Designing a minibinder against a PRC-barrel protein

The target is a PRC-barrel domain-containing protein from Eubacteriales, or possibly one domain of it.

Target sequence: MTCDVHLTRVLGLPAVLRGRSQGHVERAVLENDGHALRGLIVRRGFGGAKWVSRDSIALLGDVSVILRACPTHLPRKTDFRLRTVKDTRGLTLGCVTDVLISADNLLVSELEVSLGLIDDFRDGRRRIRHFSASPDGDVLVPEGEILLEGRETQ

Starting binder: NEEEKEEELKDVLYDLDFLYKQFSEKKGSKKALLRQFRRIQRKVKKMGFSEEQIKKINERISSYEKAIQ

Predicted starting complex, target first:
Amino acid sequence: MTCDVHLTRVLGLPAVLRGRSQGHVERAVLENDGHALRGLIVRRGFGGAKWVSRDSIALLGDVSVILRACPTHLPRKTDFRLRTVKDTRGLTLGCVTDVLISADNLLVSELEVSLGLIDDFRDGRRRIRHFSASPDGDVLVPEGEILLEGRETQ
Amino acid sequence: NEEEKEEELKDVLYDLDFLYKQFSEKKGSKKALLRQFRRIQRKVKKMGFSEEQIKKINERISSYEKAIQ
């Protein structure tokens, strides 16, 4: 049975190695194509941030992240983030608010997207499965992945 | 080898003890703890442990489940 993990719910969880906390998850970092977890940035108290690669994650758990190995030094360029959702013409549709990861293989299964506060309140946030990511963090969705009923021209 | 597997067993038990400590310190819900216990049980079936070692893991989880009733 495949289990999806919400990356926003991983934030703040302890990263645990052999029963000992290695710090708490400060941020999750995706691969630059936006389709897999690359690793986690973990911080221990007032110390510097450390890196947990995807290969060092034994379980993205509900109470803790279980590690296979000690965190390492941060790699360079961990600032990639999925941010803005756009249609095929470049029109901004909304923003990424969460990322769902399959616990079995740490691949992105869905993105949670907000089309705006009023839309969120009325219809809830949207889930998308098919997208591509630009180097700037723009999420490009194919026609029909997000239905925009009553969308105004321009 | 058997010694390496025994060390892996200890690691799993230590992780379980940490999870229970998190709950006892009110850093997680009962539902979340129980769900993570189930996920650990599924994972350990794939880690090559003996039946006796899996029994030890399940017994530790069961004792914690009883404690959170």

The site combines largely hydrophobic strand residues, including P14, V16, L59 and I66, with loops carrying R18 and G19 and the stretch from G61 to S64. The binder meets it with two helices. Every structure and binding change here comes from a model's prediction of the interface, not from measurement. Each trial makes swaps in the parent, the best design so far.

1. Y14D and D15S change helix 1, where Y14 rests on target R18, and D15 hydrogen-bonds to the target's G19 backbone and touches I66. With these swaps, predicted affinity falls sharply. No reliable pose emerges, and the loss of either side chain could be responsible.

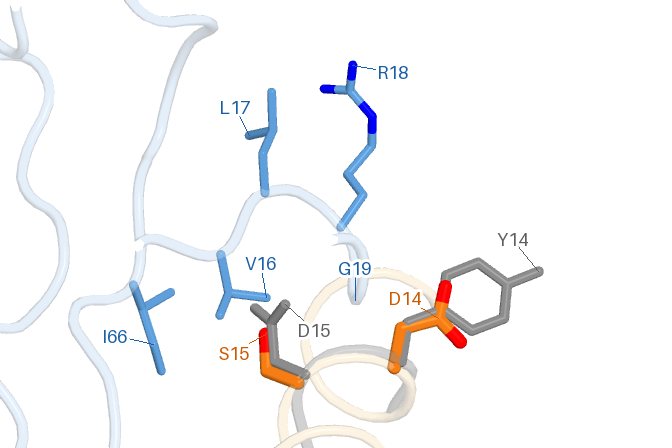
Y14D and D15S in the parent's pose near target R18, G19 and I66, with old side chains gray, new ones orange and target residues blue. Each close-up shows one of several predicted models, with close polar atoms joined by dashes; a bond that most other predictions lack is treated as absent in the text.

2. D15K replaces the same aspartate, and Q22V replaces a helix 1 glutamine lying against target V63. For this pair, predicted binding goes far down. The binder cannot be placed with confidence; a lysine near target R18 may be repelled, though neither swap is isolated.

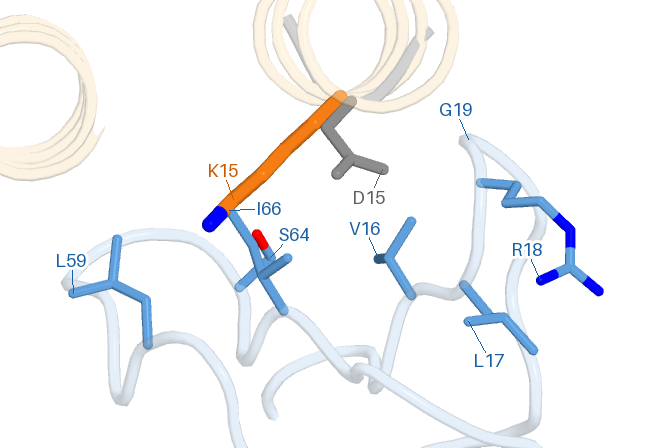
D15K in the parent's pose near target R18, G19 and I66.

3. F18Y alters the helix 1 ring that covers target P14, V16, G19 and S21, while R35Q replaces a helix 2 arginine salt-bridged to target D62. Together they weaken predicted binding. Y18 keeps the ring's contacts, but Q35 hardly reaches D62. The lost salt bridge is the likelier cause, although the added hydroxyl may contribute.

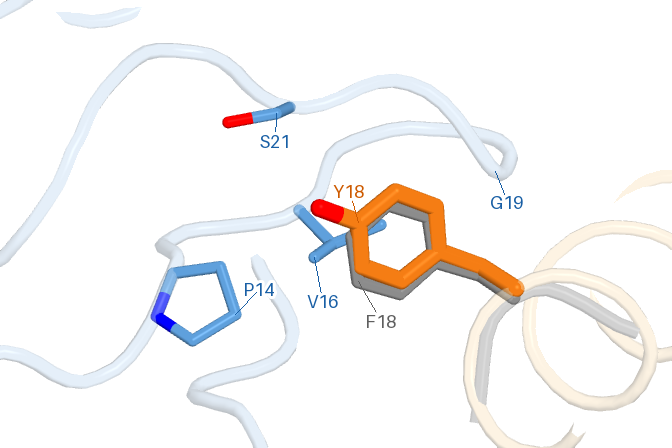
F18Y beside target P14, V16, G19 and S21.

4. F18K replaces that ring, and L19A shortens the neighboring leucine, which touches target V63. Carrying both, the modelled complex appears much less stable than the parent's. The binder sits differently, with K18 on target V63 and A19 on D62, probably because it has less hydrophobic surface to offer the original patch.

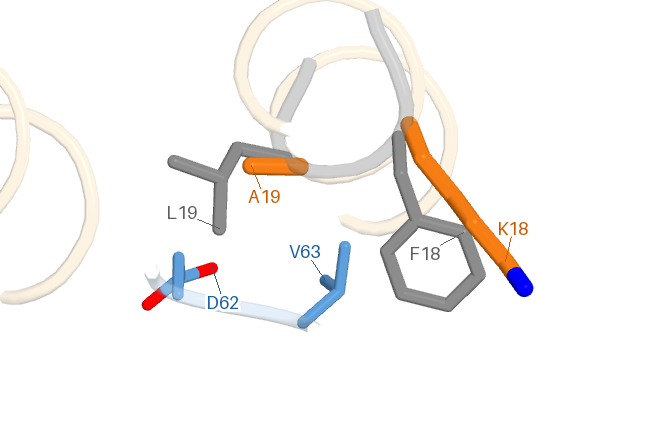
F18K and L19A near target D62 and V63, with the parent laid onto the variant's pose.

5. Q22R and R35Y replace the residues contacting target V63 and D62, respectively. Applied to this parent, they yield a far looser binder in the prediction. There is no dependable pose to inspect, but tyrosine cannot form the salt bridge to D62, which may be part of the cost.

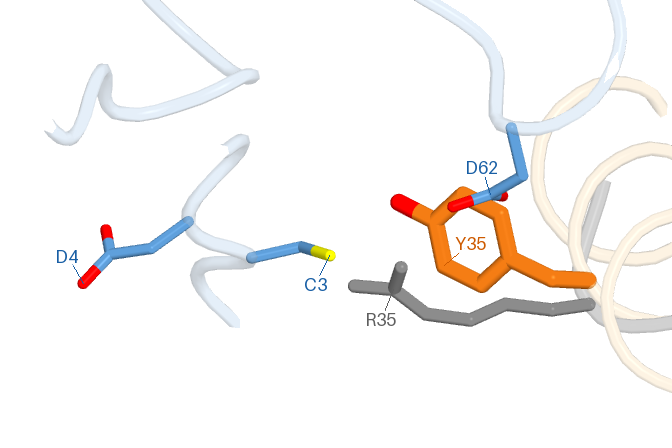
R35Y in the parent's pose near target C3, D4 and D62.

6. F23Y adds a hydroxyl to a helix 1 residue with no consistent target contact. The resulting complex is predicted to be much looser than the parent's. Y23 makes no lasting contact either, yet the pose shifts: binder L19 leaves target V63, and binder K43 leaves target A58. The hydroxyl may disturb the binder's own packing.

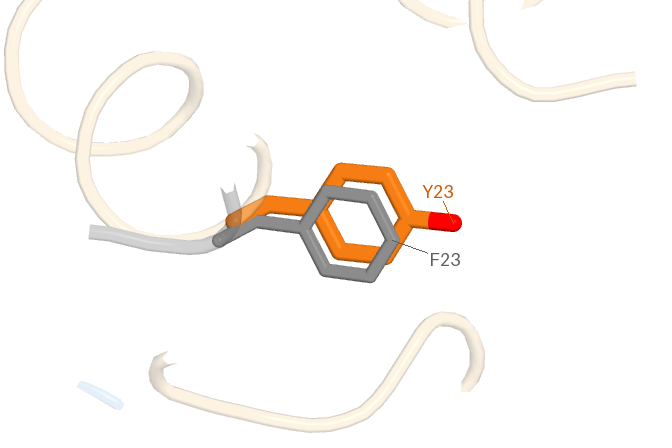
F23Y, with no target residue close enough to draw.

7. D15V alone replaces the aspartate that bonds to the target's G19 backbone and touches I66. With valine there, computed affinity falls steeply. The binder's placement becomes uncertain. Valine's side chain cannot hydrogen-bond, suggesting that hydrophobic contact is no substitute at this position.

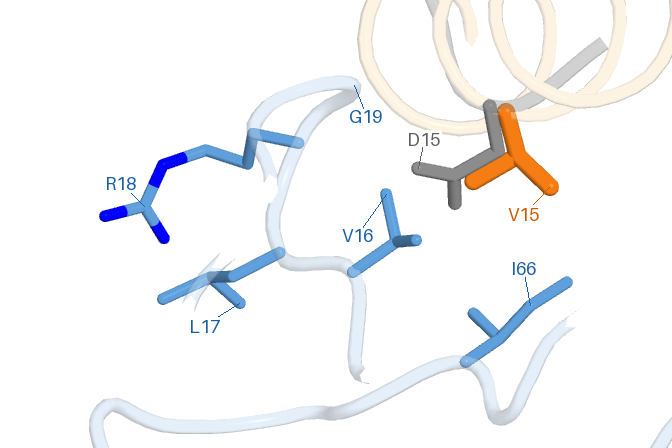
D15V in the parent's pose near target V16, G19 and I66.

8. D15E lengthens the partner of target G19, and F18W enlarges the ring over target P14 and V16. Here, predicted binding goes down a long way, and no trustworthy pose remains. Both swaps conserve chemical character, so size may matter at one position or both.

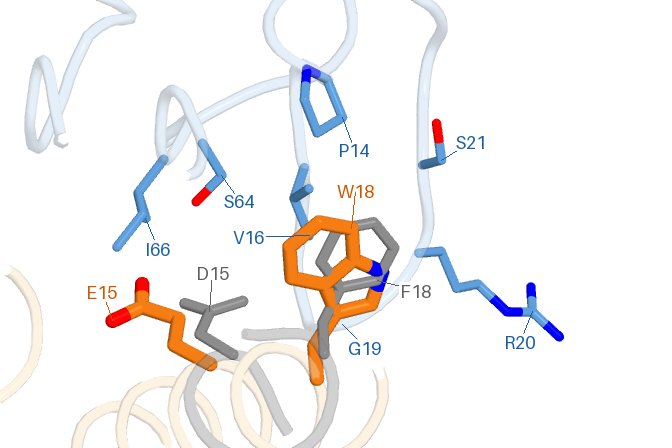
D15E and F18W near target P14, V16, G19 and I66.

9. D11E extends a helix 1 aspartate resting on target R18, and Q22Y puts a ring where glutamine meets target V63. The pair greatly weakens predicted binding. Without a credible pose, contacts cannot explain the result.

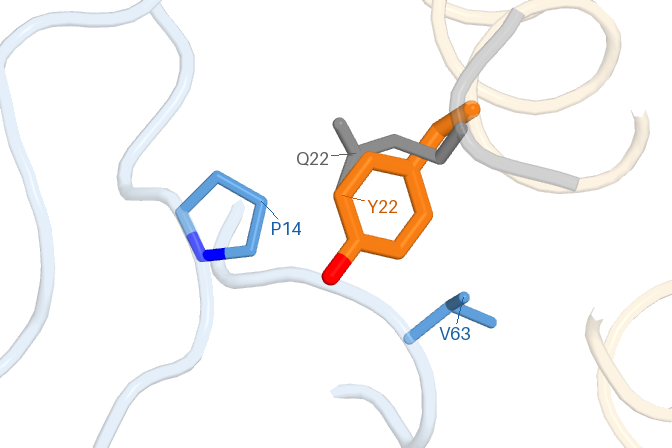
Q22Y near target P14 and V63.

10. Y14A removes the ring against target R18, and L19P replaces the leucine on target V63. Carrying these swaps, the modelled complex appears more stable, and this design becomes the parent. A14 only grazes R18 and G19, while P19 keeps the V63 contact. Binder F18, Q36 and R39 gain packing against target S64, V63 and D62, respectively, though R39 loses its hydrogen bond to the target's L60 backbone. Proline often bends a helix, so a subtle reseating is plausible, but neither swap can take the credit alone.

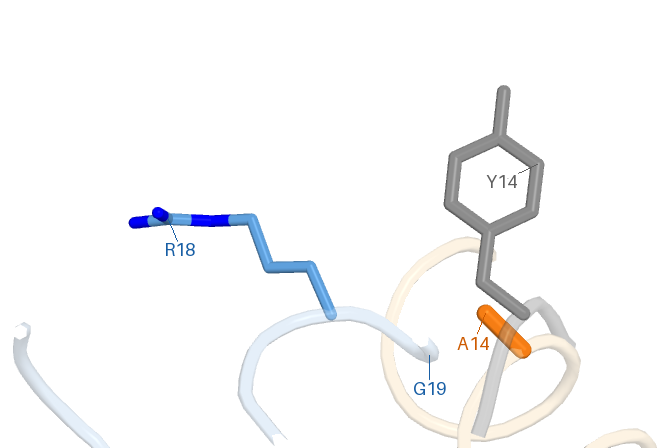
Y14A beside target R18 and G19.

11. Q22E makes an acid of the glutamine on target V63. R39K replaces a helix 2 arginine that now bonds to the target's D4 backbone, touches L59 and salt-bridges to D62. Applied together, they yield a binder predicted to be tighter, and both are kept. K39 retains L59 and the salt bridge, while E22 merely brushes target P14. Binder F18, P19 and K43 lose packing against target S64, V63 and L59, respectively, so the contacts do not explain the gain.

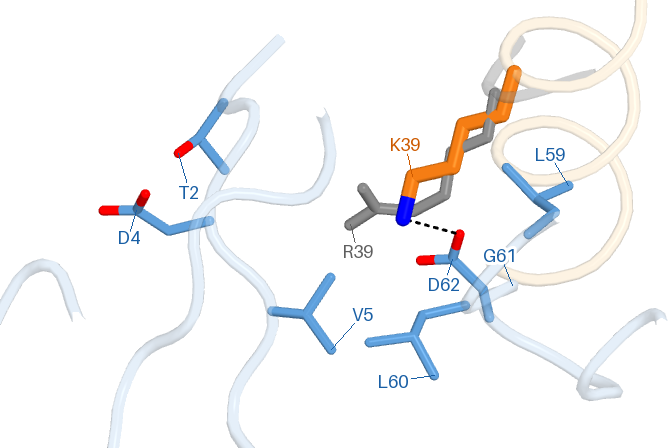
R39K near target D4, L59, L60 and D62.

12. D15F replaces the partner of target G19. K43Y replaces a helix 2 lysine that touches target A58, bonds to its backbone and lies near the like-charged target R68. The complex bearing both is predicted to be far looser, with no well-defined pose. Any relief of charge repulsion is probably outweighed by losing the aspartate.

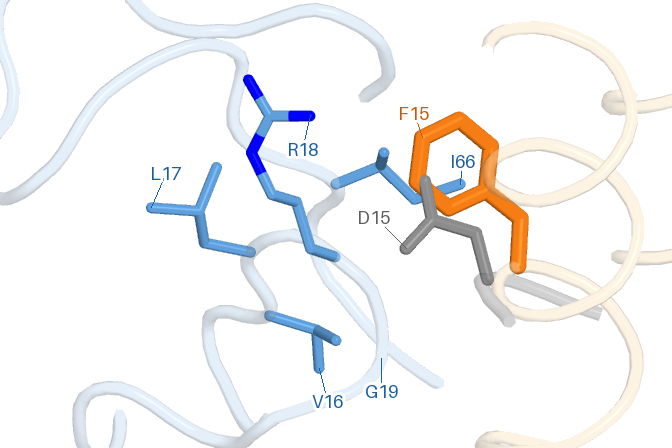
D15F near target V16, R18, G19 and I66.

13. G28A adds a methyl group in the binder's loop, where glycine has no regular target contact. With this swap, predicted affinity rises, giving a new parent. A28 meets target V63, binder P19 and E22 now pack there too, and F18 regains target S64, though K43 loses its packing against target A58. The methyl seems to help enclose the hydrophobic valine.

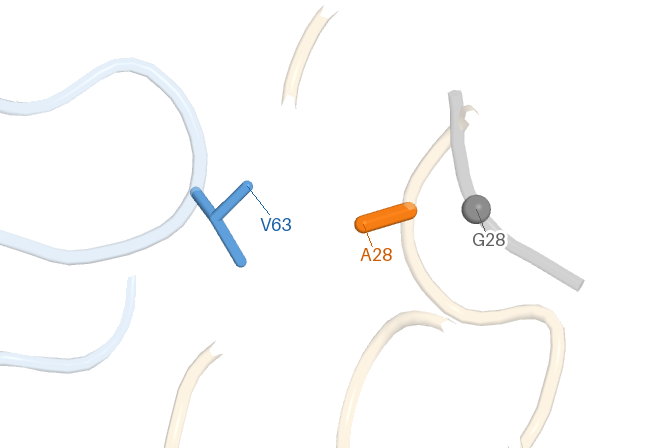
G28A beside target V63.

14. A14G removes a methyl group that only skims target R18 and G19. In this case, predicted binding goes down. Binder G14 still grazes G19, but neighboring D15 loses its hydrogen bond to that residue's backbone. Glycine's flexibility may loosen the helix that positions the aspartate.

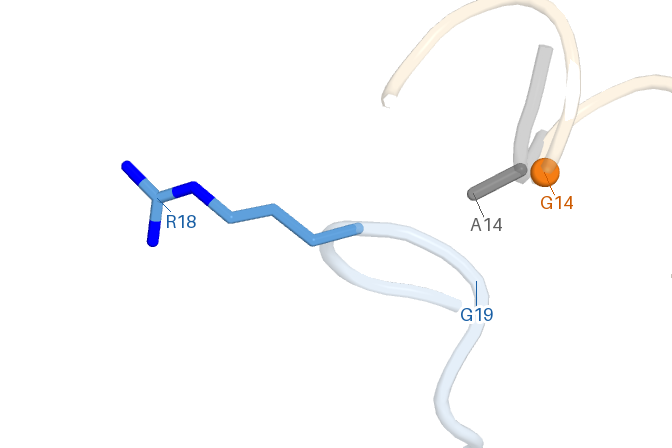
A14G beside target R18 and G19.

15. D15F, now on its own, replaces the aspartate contacting target G19 and I66. The swap severely weakens computed binding. F15 still lies against I66 but makes no hydrogen bond to G19, which points to the polar contact as the important one.

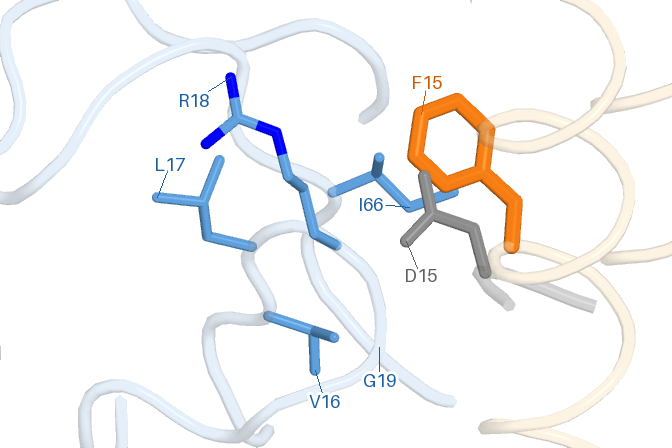
D15F near target V16, G19 and I66.

16. F18K replaces the ring on target P14, V16, S21 and S64. Q36M replaces a helix 2 glutamine that touches target G61 and V63 and hydrogen-bonds to the backbone of D62, V63 and S64, as well as the S64 side chain. Carrying both, the modelled complex appears far less stable, and no convincing pose is found. Methionine cannot reproduce those bonds and lysine poorly suits a hydrophobic patch, so either may be to blame.

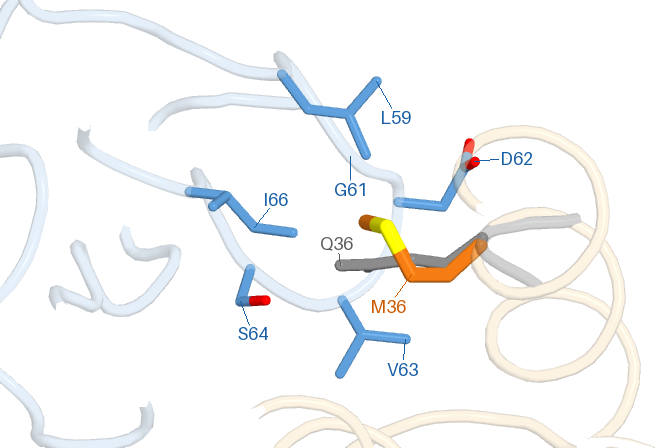
Q36M in the parent's pose near target G61, D62, V63 and S64.

17. D11S shortens the residue resting on target R18. It yields a binder predicted to be about equivalent to the parent, and is not kept. S11 scarcely reaches R18, suggesting that this contact contributes little.

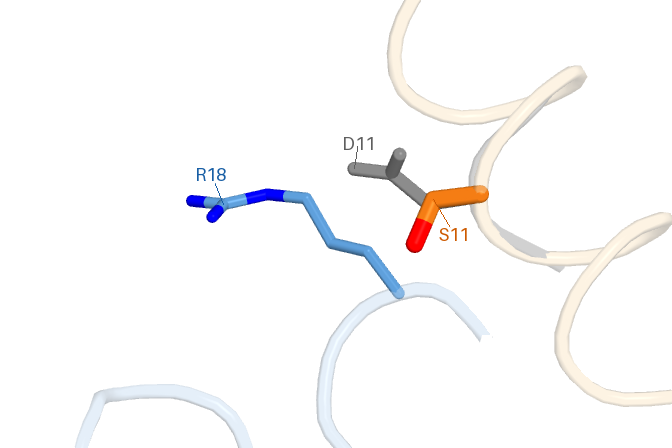
D11S beside target R18.

18. E22K reverses the charge of a residue lying against target V63. The complex is expected to be about as tight as the parent's, and the parent stays. K22 also rests on V63, so the contact probably depends on the side chain's hydrocarbon stem more than its charge.

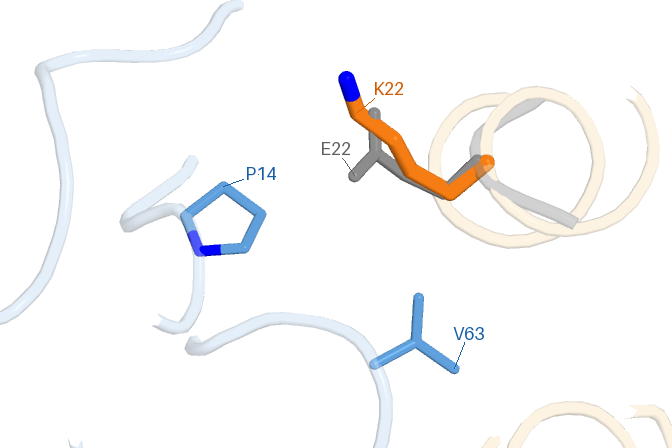
E22K near target P14 and V63.

The best design is the one from trial 13. It carries Y14A, L19P, Q22E, G28A and R39K, and is predicted to bind far better than the start.

Final binder: NEEEKEEELKDVLADLDFPYKEFSEKKASKKALLRQFRKIQRKVKKMGFSEEQIKKINERISSYEKAIQ

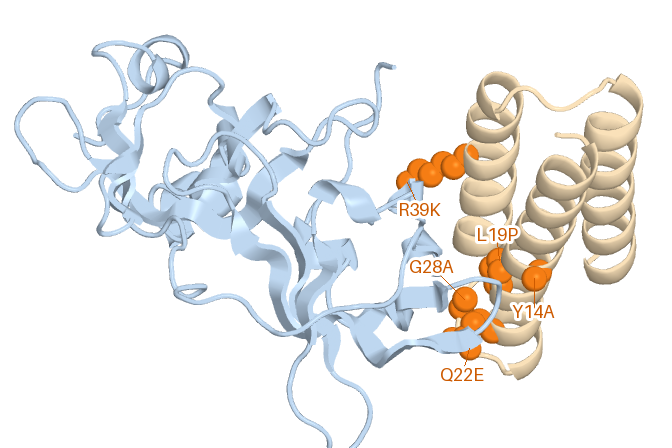
The whole final complex, with the target pale blue, the binder pale orange and side chains that differ from the start as orange spheres.

On helix 1, the predictions favor aspartate at binder position 15, bonding to the target's G19 backbone, and phenylalanine at 18, covering target P14 and V16. On helix 2, they favor glutamine at 36 to bond with the target's D62 to S64 loop, and positive side chains at 35 and 39 to pair with D62. The case for D15 is the firmest, since positions 18, 35, 36 and 39 change only alongside other swaps. Binder I40 on target I66 and the salt bridge from binder K46 to target D104 remain untested.

Around target V63, the predictions favor close hydrocarbon contact from binder P19, A28 and the stem of residue 22, where glutamate and lysine serve about equally. Position 11 tolerates serine, and alanine suits position 14 in the company of P19. They disfavor replacing D15, putting glycine at 14 or tyrosine at 23, and combinations that give up F18, R35 or Q36.